Arg89 is the residue to watch on this target: a long, positively charged side chain near the end of a helix, just before a loop that runs Ile90, Asp91, Leu92, Pro93. The target is small ribosomal subunit protein uS10, a component of the ribosome's small subunit. The binder is an antibody Fv with a heavy and a light chain, each numbered sequentially.

Target: MAGQKIRIRLKAYDHEAIDASARKIVETVTRTGARVVGPVPLPTEKNVYCVIRSPHKYKDSREHFEMRTHKRLIDILDPTPKTVDALMRIDLPASVDVNIQ
Starting design: VH: DVQLQESGPSLVKPSQTLSLTCSVTGDSITNNINSWIRKFPGNRLEYMGYVRGSGRTGYNPSLKSRISITRDTSKNQYYLDLNSVTTEDTATYYCANNPDLYWGQGTLVTVSA VL: DIVLTQSPATLSVTPGNSVSLSCRASQSIVLALHWYQQKSHESPRLLIKYATVRQSGIPSRFSGSGSGTDFTLSINSVETEDFGMYFCQQLSYNPSTFGGGTKLEIK

Predicted complex (target, then binder):
């Protein structure tokens, strides 16, 4: 029996926003009777930046800034029309990037 | 009783920007995906793009360099701007939403010198 | 882009007979196929959403079936008010796309 699947990829710099968004998706989908796999955390992407702070110190003075991109994967199995309708109504914060396949 | 109503000019000159407004009553635009769709002469329909209540947008790649869709939640309105129009942009323009799938009555926009 | 191919382009029918209109997607879509009727000088009227769910207020002679790539709109016992254009739309993948339409006309 071949089932249909919707895959949702979330990305955000704010881990609280992405986890809240993932939870909202899972709760919404579960209420419609579809099965959910996840949210599965994917490897966090880190970008580290080095900025030299003061030119006048007698030893090196460097600061590092780090930006983390958190990622989550949610699979929705055997979605119903009710499931698709509910997903389309969810409007997530702009800070959370959403990719649906 | 949800209603969507398009408004704006019916005639636009080539190279100008086509600007339309969709006014929504009976529901908040924050509850739906707010879309623009056009119908060309010859009955071909093209989905142009959308805006959500948050301001999140998605555009048809064929239009992405020329299109902007924005909204004003306090007025319960959303807007289409299509830059650098040509006669090939002559069409009936509809606002529509999803997942409720209500449509406006449409407005014909002619692009002519 | 997902191409929706509607067939036939024109369908001539005597009122009272039943018809089936086809919409085929170039790749699998998940349930988010919608059927519209559009008469001259009117906006599209939603008939069937999510392939099979009849919209409130639509007569029971309209029904939708199919999944994946092959979808059908059926009209049992066509009435004179049913003549016009019929379009399918997928709204799952960006950009959303429409079929080229089927014209239902009196034979």
């Amino acid at each position: 029996m071949a089932g249909q699947k919707i895959r949702i990829r979330l990305k955000a710099y704010d881990h609280e926003a992405i986890d809240a968004s993932a939870r909202k998706i899972v709760e919404t989908v579960t209420r419609t009777g579809a099965r959910v796999v996840g949210p599965v955390p994917l490897p966090t992407e880190k970008n580290v930046y080095c900025v030299i702070r003061s030119p006048h110190k007698y030893k090196d003075s460097r600061e590092h800034f780090e930006m983390r991109t958190h990622k989550r994967l949610i699979d929705i199995l055997d979605p119903t029309p009710k499931t698709v309708d509910a997903l389309m109504r969810i409007d997530l914060p702009a800070s959370v990037d959403v990719n649906i396949q | 009783d949800v209603q969507l109503q398009e408004s704006g000019p019916s005639l636009v000159k080539p190279s100008q920007t086509l600007s339309l407004t969709c006014s929504v009553t009976g529901d908040s635009i924050t509850n739906n995906i707010n879309s623009w769709i056009r119908k060309f002469p010859g009955n071909r329909l093209e989905y142009m793009g959308y805006v959500r209540g948050s301001g999140r947008t998605g555009y048809n790649p064929s239009l992405k360099s020329r299109i902007s869709i924005t909204r004003d939640t306090s007025k319960n309105q959303y807007y289409l701007d299509l830059n650098s129009v040509t006669t090939e942009d002559t069409a009936t323009y509809y606002c529509a939403n999803n997942p409720d799938l209500y449509w406006g009555q449409g407005t014909l926009v002619t692009v002519s010198a | 882009d997902i191409v929706l191919t509607q067939s036939p382009a024109t369908l001539s029918v005597t009122p009272g007979n039943s018809v089936s209109l086809s919409c085929r997607a170039s790749q699998s879509i998940v349930l988010a196929l919608h059927w519209y009727q559009q008469k001259s000088h009117e906006s599209p009227r939603l008939l069937i959403k999510y392939a099979t769910v009849r919209q409130s207020g639509i007569p029971s002679r309209f029904s939708g079936s199919g999944s994946g790539t092959d979808f059908t709109l059926s009209i049992n016992s066509v009435e004179t008010e049913d003549f016009g254009m019929y379009f399918c739309q997928q709204l799952s993948y960006n950009p959303s796309t429409f079929g080229g339409g089927t014209k239902l006309e009196i034979k």

Every structure and binding effect here comes from computation; none has been measured at the bench.

In the starting model, the heavy chain covers Arg89 and the loop. Its Asp100 forms a salt bridge with Arg89, and Arg52, Ser54 and Arg56 hydrogen-bond along the loop. The light chain covers the helix around Pro81, Val84 and Asp85. This design is the first current lead.

## Candidate 1: heavy 31 and 99, light 50

What happens when heavy asparagine 31 to aspartate (CDR-H1), heavy proline 99 to phenylalanine (CDR-H3) and light tyrosine 50 to leucine (CDR-L2) are combined?

Prediction: the trio is predicted to be strongly damaging, so the current lead stays. In the lead, light Tyr50 packs against Pro81, Val84 and Asp85 and hydrogen-bonds to Asp85. Heavy Pro99 packs on Asp85, Met88 and Arg89, while Asn31 only brushes Arg89. The model finds no reliable pose for the candidate. One likely factor is that leucine's side chain cannot hydrogen-bond to Asp85.

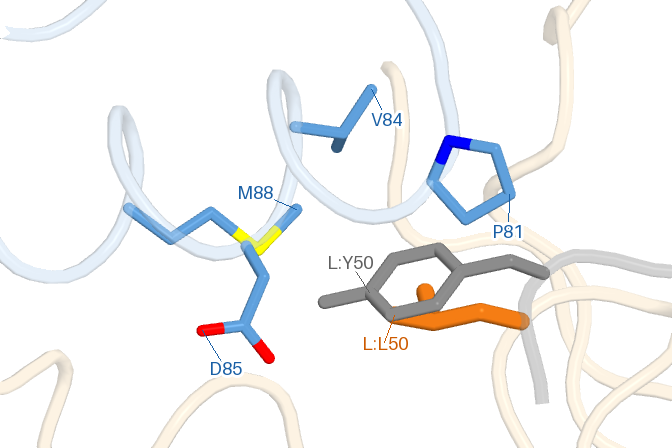
Light tyrosine 50 to leucine, with the old side chain gray, the new one orange and target residues Pro81, Val84, Asp85 and Met88 blue, the variant laid onto the earlier design's pose. These views use one predicted model apiece and draw its polar contacts as dashes; the text counts only contacts that most of the models share.

## Candidate 2: light 29, 31 and 50

Now three light-chain changes: isoleucine 29 to tyrosine and leucine 31 to methionine in CDR-L1, and tyrosine 50 to proline in CDR-L2. Does the lead gain or lose?

Prediction: predicted affinity decreases sharply, and the lead is kept. Leu31 packs on Thr80 and Pro81, Tyr50 holds Asp85 and its neighbors, and Ile29 has no lasting contact. No trustworthy pose replaces these. Methionine is hydrophobic like leucine, so the loss of tyrosine's polar, aromatic side chain may matter more, though the changes are not separated.

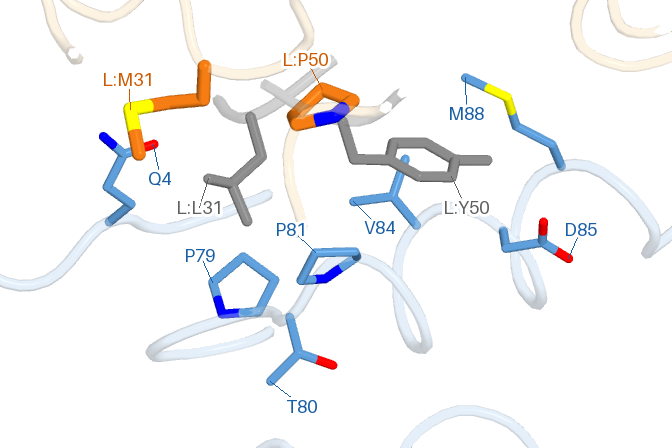
Light leucine 31 to methionine and tyrosine 50 to proline, laid onto the earlier design's pose, with target residues Gln4, Pro79, Thr80, Pro81, Val84, Asp85 and Met88.

## Candidate 3: heavy 52 and 53, light 31

How does the lead respond to heavy arginine 52 to valine and glycine 53 to tyrosine, both in CDR-H2, plus light leucine 31 to glutamate in CDR-L1?

Prediction: this set is predicted to be severely deleterious, and none of it is carried forward. Arg52's side chain hydrogen-bonds to the backbone of Met88 and Ile90 and packs on Asp91. Gly53 sits lightly against Asp91, and light Leu31 packs on Thr80 and Pro81. The variant's pose is too uncertain to read. Valine probably hurts because its side chain cannot make hydrogen bonds.

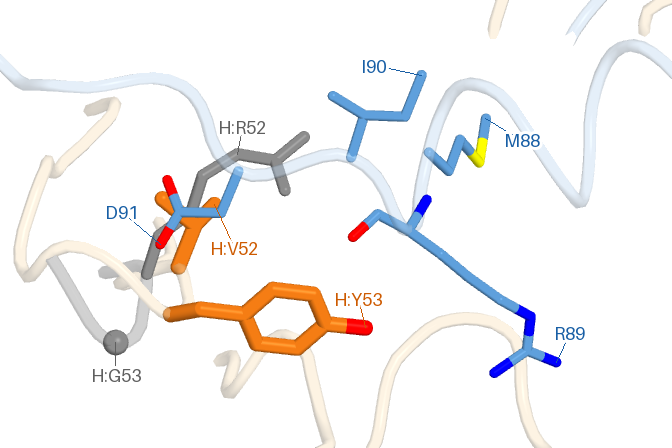
Heavy arginine 52 to valine and glycine 53 to tyrosine, laid onto the earlier design's pose, with target residues Met88, Arg89, Ile90 and Asp91.

## Candidate 4: light 30 and 50

Light valine 30 to tryptophan (CDR-L1) and light tyrosine 50 to arginine (CDR-L2) both bring in larger side chains. Helpful or harmful?

Prediction: very harmful, by the model's estimate; the lead is unchanged. Val30 packs on Gln4 and Ile6, and Tyr50 on Pro81, Val84 and Asp85. Neither set of contacts can be confirmed in the variant. Arginine's charge is opposite to that of Asp85, so charge alone does not explain the loss; tryptophan's bulk may contribute.

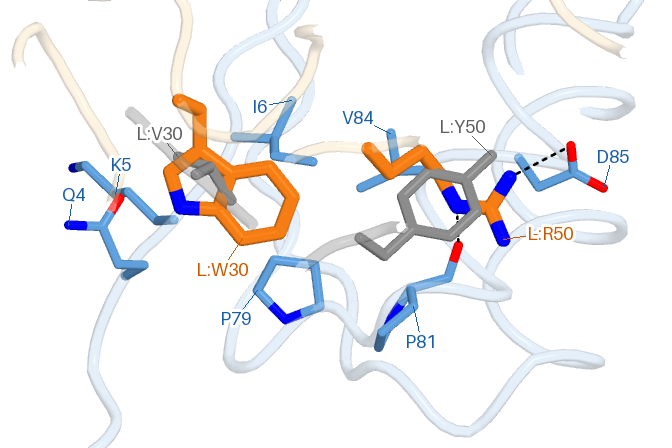
Light tyrosine 50 to arginine and valine 30 to tryptophan, with target residues Gln4, Lys5, Ile6, Pro79, Pro81, Val84 and Asp85.

## Candidate 5: heavy 99, light 31

Can aromatic rings serve at two packing positions, with heavy proline 99 to tyrosine (CDR-H3) and light leucine 31 to phenylalanine (CDR-L1)?

Prediction: together they are predicted to be highly damaging, and the lead holds. Pro99 packs on Asp85, Met88 and Arg89; Leu31 packs on Thr80 and Pro81. With the changes, the model loses confidence in how the chains meet. Both rings are bulkier than the side chains they replace, which may be the difficulty.

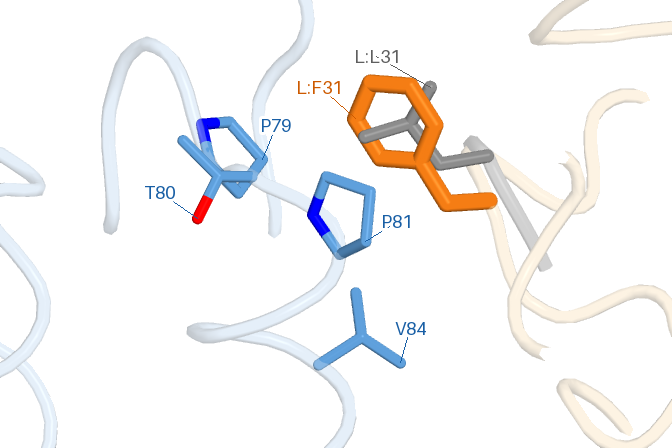
Light leucine 31 to phenylalanine, with target residues Pro79, Thr80, Pro81 and Val84.

## Candidate 6: heavy 32 and 52

What do heavy asparagine 32 to tyrosine (CDR-H1) and heavy arginine 52 to serine (CDR-H2) do to the lead?

Prediction: a large drop in predicted affinity, leaving the lead in place. Asn32 makes only slight contact with Arg89, whereas Arg52 bonds to the backbone of Met88 and Ile90 and packs on Asp91. No dependable contacts can be listed for the variant. Serine is small and uncharged, so it probably cannot replace arginine's reach or its charge beside Asp91.

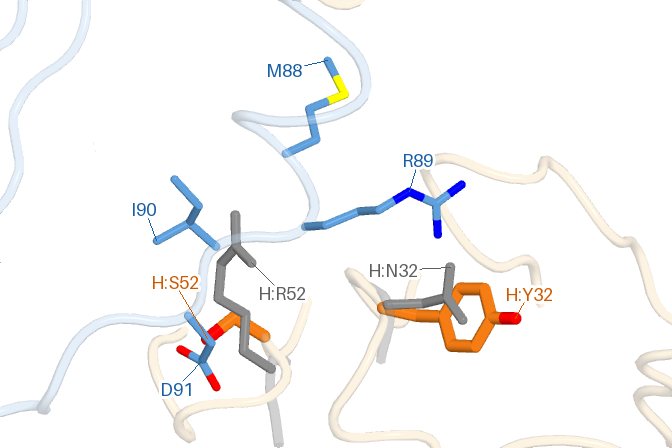
Heavy arginine 52 to serine and asparagine 32 to tyrosine, laid onto the earlier design's pose, with target residues Met88, Arg89, Ile90 and Asp91.

## Candidate 7: light 29, 30 and 31

Three neighbors in CDR-L1 change: light isoleucine 29 to leucine, valine 30 to threonine and leucine 31 to aspartate. Is the loop tolerant?

Prediction: not in this combination, which is predicted to be strongly deleterious; the lead remains. Val30 packs on Gln4 and Ile6, and Leu31 on Thr80 and Pro81, while Ile29 has no steady contact. The new arrangement cannot be placed with confidence. Polar threonine and charged aspartate probably suit the hydrophobic Ile6 and Pro81 less well.

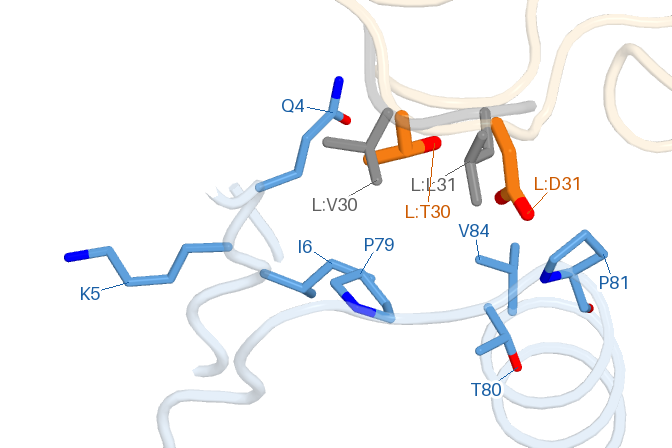
Light leucine 31 to aspartate and valine 30 to threonine, laid onto the earlier design's pose, with target residues Gln4, Lys5, Ile6, Pro79, Thr80, Pro81 and Val84.

## Candidate 8: heavy 98 and 99, light 52

Consider heavy asparagine 98 to glycine and proline 99 to leucine in CDR-H3, with light threonine 52 to serine in CDR-L2. Which way does affinity move?

Prediction: predicted affinity increases, and all three changes enter the new current lead. Asn98 had no steady contact; Gly98 makes a backbone hydrogen bond to Arg89. Leu99 keeps Pro99's packing on Met88 and Arg89 but not on Asp85. Ser52 lightly touches Pro81. Elsewhere, heavy Arg52 and Arg56 gain salt bridges with Asp91, a charge match that may help. No single change can claim the gain.

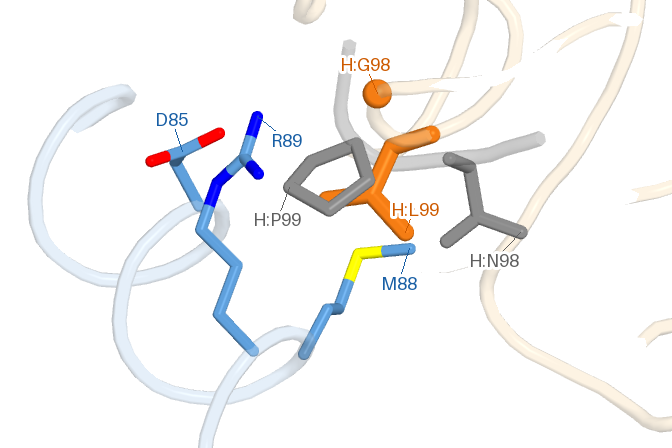
Heavy proline 99 to leucine and asparagine 98 to glycine, with target residues Asp85, Met88 and Arg89.

## Candidate 9: heavy 98 and 101

Within CDR-H3, suppose heavy glycine 98 to asparagine restores the starting residue while leucine 101 to lysine adds a charge. What follows?

Prediction: the pair is predicted to be neutral, and the lead does not change. Gly98's backbone bond to Arg89 gives way to a hydrogen bond from Asn98 to the same residue. Leu101 had grazed Arg89; Lys101 has no steady contact. Exchanging one hydrogen bond for another may explain the even result.

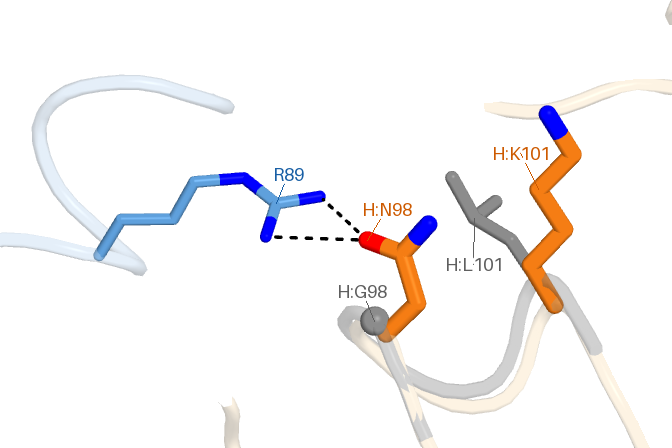
Heavy glycine 98 to asparagine and leucine 101 to lysine, with target residue Arg89.

## Candidate 10: heavy 52, 56 and 99

Is positive charge enough in CDR-H2? Heavy arginine 52 to lysine and arginine 56 to lysine keep it, while leucine 99 to histidine alters CDR-H3.

Prediction: the combination is predicted to be extremely damaging and is set aside. Both arginines pair with Asp91 and hydrogen-bond to loop backbone, and Leu99 packs on Met88 and Arg89. The variant yields no dependable pose. Since lysine keeps the charge, losing charge at 52 and 56 cannot be the cause; histidine's greater polarity beside Met88 may contribute.

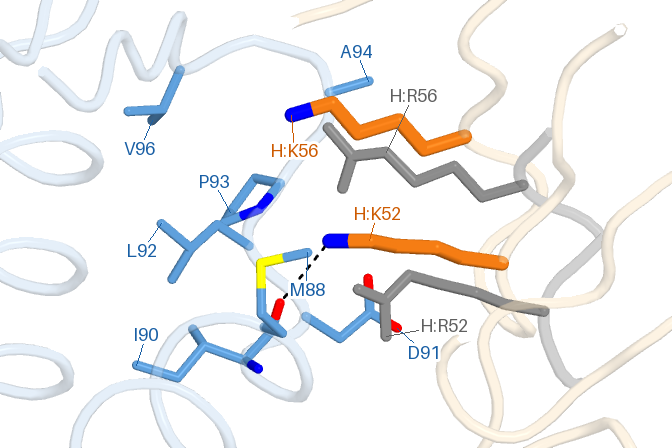
Heavy arginine 52 to lysine and arginine 56 to lysine, with target residues Met88, Ile90, Asp91, Leu92, Pro93, Ala94 and Val96.

## Candidate 11: heavy 99, light 28 and 91

How does the lead fare with heavy leucine 99 to tyrosine (CDR-H3), light serine 28 to asparagine (CDR-L1) and light leucine 91 to arginine (CDR-L3)?

Prediction: much worse in predicted affinity, so the lead stands. Heavy Leu99 and light Leu91 both pack on Met88, and Ser28 just reaches Gln4. How the variant would sit is unclear. Placing a charged arginine where leucine met hydrophobic Met88 is a plausible source of trouble.

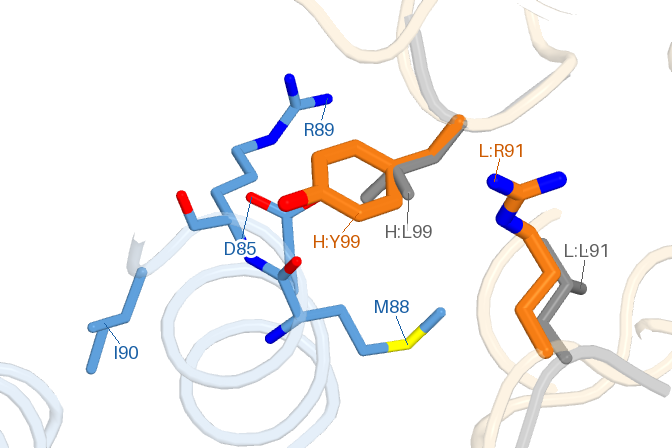
Heavy leucine 99 to tyrosine and light leucine 91 to arginine, laid onto the earlier design's pose, with target residues Asp85, Met88, Arg89 and Ile90.

## Candidate 12: heavy 33, light 50

What if heavy isoleucine 33 to arginine (CDR-H1) joins light tyrosine 50 to leucine (CDR-L2)?

Prediction: the two are predicted to be severely harmful, and neither is kept. Ile33 lies lightly against Met88 and Arg89; Tyr50 packs on Pro81, Val84 and Asp85 and bonds to Asp85. The model cannot settle the variant's position. An arginine near Arg89 would set like charges together, and leucine 50 would give up the hydrogen bond.

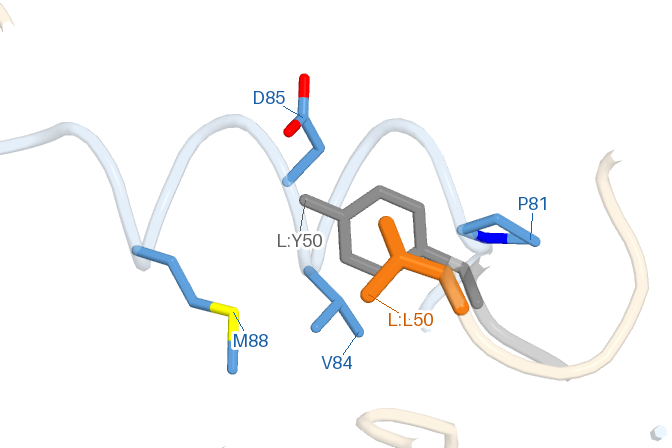
Light tyrosine 50 to leucine, with target residues Pro81, Val84, Asp85 and Met88.

## Candidate 13: light 32 and 95

Two light-chain changes come next: alanine 32 to serine in CDR-L1 and proline 95 to leucine in CDR-L3. Do they matter?

Prediction: they are predicted to be beneficial together, and both join the new lead. Ala32 packed on Met88; Ser32 rests only lightly near Val84 and Met88. Position 95 has no steady contact before or after. Elsewhere, light Tyr93 gains a hydrogen bond to the backbone of Ile90, but the heavy arginines lose their salt bridges with Asp91. These mixed shifts do not clearly explain the gain.

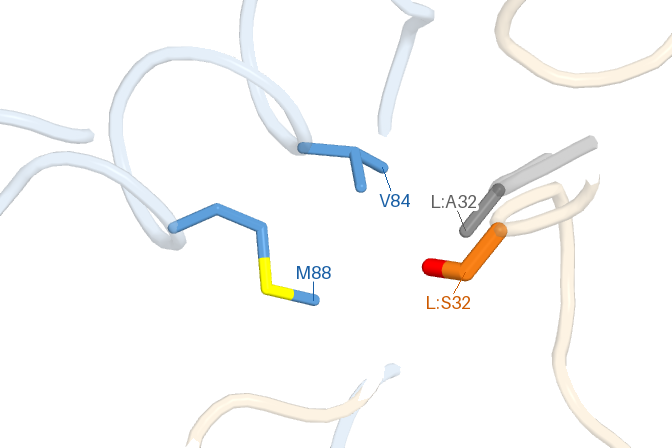
Light alanine 32 to serine, with target residues Val84 and Met88.

## Candidate 14: heavy 52 and 56, light 50

Does the lead accept heavy arginine 52 to lysine and arginine 56 to isoleucine in CDR-H2, with light tyrosine 50 to tryptophan in CDR-L2?

Prediction: no; predicted affinity decreases greatly and the lead is retained. Arg52 and Arg56 hydrogen-bond to the backbone of Met88, Ile90, Leu92, Pro93 and Val96, and Tyr50 serves Asp85. The variant has no reliable pose. Isoleucine's side chain cannot hydrogen-bond, which probably costs the hold on the loop. Tryptophan is aromatic but larger than tyrosine.

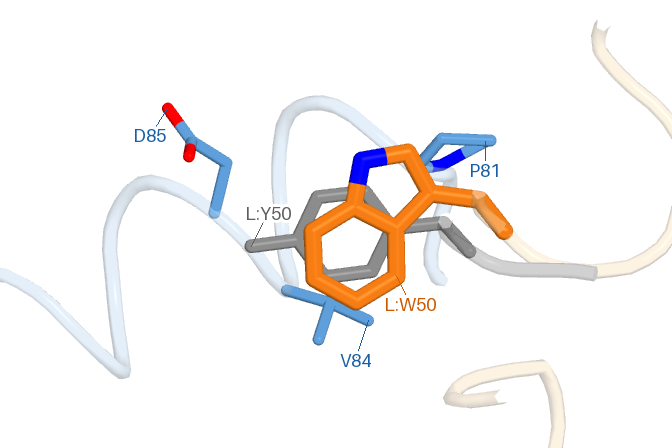
Light tyrosine 50 to tryptophan, with target residues Pro81, Val84 and Asp85.

## Candidate 15: heavy 98 and 101, light 51

Heavy glycine 98 to asparagine and leucine 101 to lysine return, now with light alanine 51 to valine in CDR-L2. Is the outcome the same as before?

Prediction: this time the set is predicted to be advantageous, and all three changes enter the new lead. Gly98 only skims Arg89 in the previous lead, whereas Asn98 hydrogen-bonds to it, a plausible benefit. Positions 101 and 51 have no steady contact before or after. Light Lys49 now sits near Arg89, an unfavorable pairing of like charges. Valine 51 may help, but the background also differs from the earlier test.

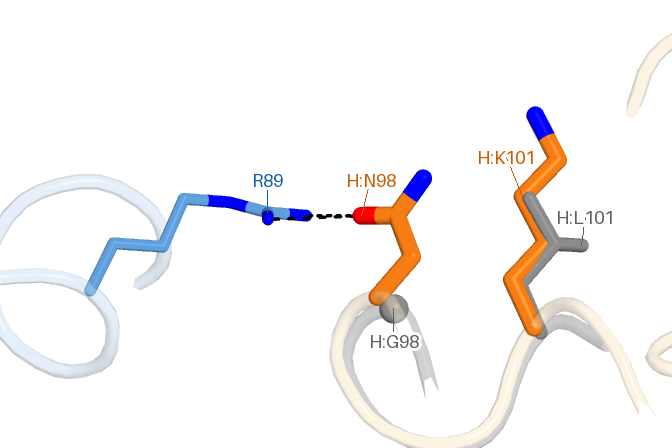
Heavy glycine 98 to asparagine and leucine 101 to lysine, with target residue Arg89.

## Candidate 16: heavy 99, light 52 and 95

Can three starting residues return? The changes are heavy leucine 99 to proline (CDR-H3), light serine 52 to threonine (CDR-L2) and light leucine 95 to proline (CDR-L3).

Prediction: the reversal is predicted to be strongly damaging, and the lead keeps its residues. Leu99 packs on Met88 and Arg89; Pro99 makes only faint contact with Asp85 and Arg89. Heavy Gly53 loses its backbone bond to Asp91, and light Tyr93 its packing on Met88. Proline's smaller hydrophobic surface may be part of the reason. Light 52 and 95 have little or no contact either way.

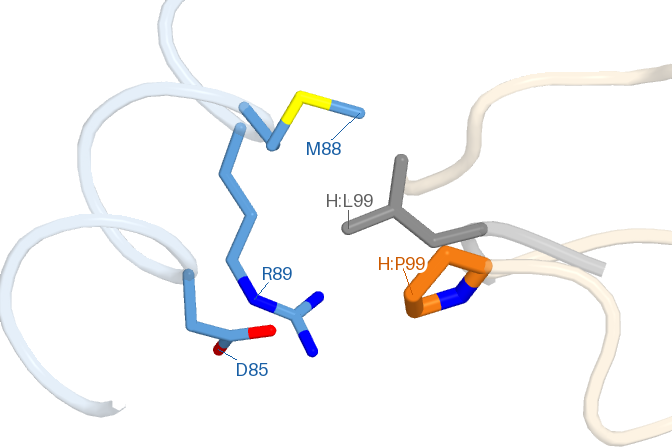
Heavy leucine 99 to proline, with target residues Asp85, Met88 and Arg89.

## Candidate 17: heavy 52 and 99

What becomes of the lead with heavy arginine 52 to tyrosine (CDR-H2) and heavy leucine 99 to glutamine (CDR-H3)?

Prediction: a very large loss of predicted affinity; the lead stays as it is. Arg52 hydrogen-bonds to the backbone of Met88 and Ile90 and packs on Asp91, while Leu99 packs on Met88 and Arg89. None of this can be traced in the variant's uncertain pose. Tyrosine lacks arginine's charge, and glutamine is more polar than leucine beside Met88; either could contribute.

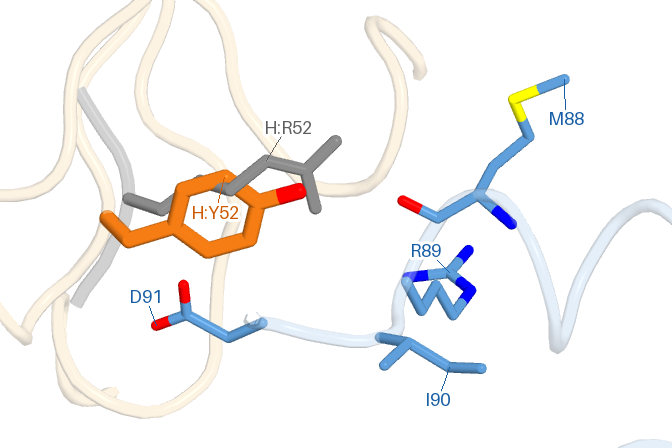
Heavy arginine 52 to tyrosine, laid onto the earlier design's pose, with target residues Met88, Arg89, Ile90 and Asp91.

## What this target wants from a binder

The lead from candidate 15 is the overall best, and is predicted to be far better than the start. It carries heavy Leu99 and Lys101 and light Ser32, Val51, Ser52 and Leu95; heavy 98 is asparagine again, as at the start.

Final design: VH: DVQLQESGPSLVKPSQTLSLTCSVTGDSITNNINSWIRKFPGNRLEYMGYVRGSGRTGYNPSLKSRISITRDTSKNQYYLDLNSVTTEDTATYYCANNLDKYWGQGTLVTVSA VL: DIVLTQSPATLSVTPGNSVSLSCRASQSIVLSLHWYQQKSHESPRLLIKYVSVRQSGIPSRFSGSGSGTDFTLSINSVETEDFGMYFCQQLSYNLSTFGGGTKLEIK

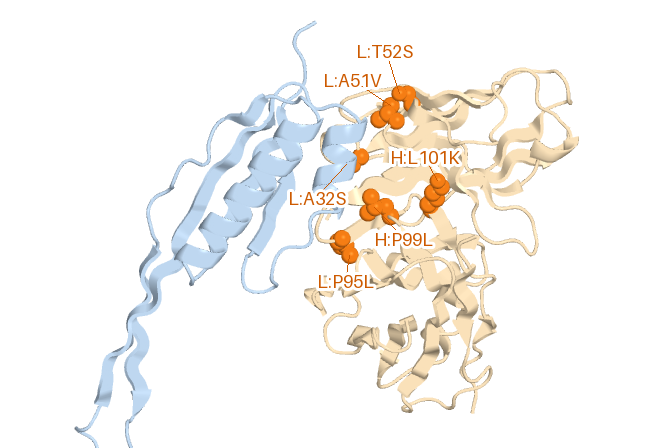
The whole final complex, with the target pale blue, the binder pale orange and the side chains that differ from the start shown as orange spheres.

The predictions favor arginine at heavy 52 and 56, where long, charged side chains hydrogen-bond to the backbone around the Ile90 to Val96 loop. Lysine, a close relative, appears only in failing combinations. Near Arg89, they favor asparagine at heavy 98 and leucine at heavy 99, which also packs on Met88. Proline, aromatic, histidine and glutamine alternatives at 99 all sit in weaker designs.

On the light chain, they favor tyrosine at 50, which combines an aromatic ring with a hydrogen bond to Asp85. Leucine at 31 and valine at 30 supply hydrophobic packing, on Pro81 and Ile6 respectively. Light Tyr93 packs on Met88, Ile90, Val98 and Ile100, but it is never varied, so its importance is untested.

What to avoid, on this evidence, is trading those loop-binding arginines away, adding positive charge near Arg89, or putting charged or bulky side chains at light 30 and 31. Every candidate combines changes, so these are lessons about combinations, not proven effects of single residues.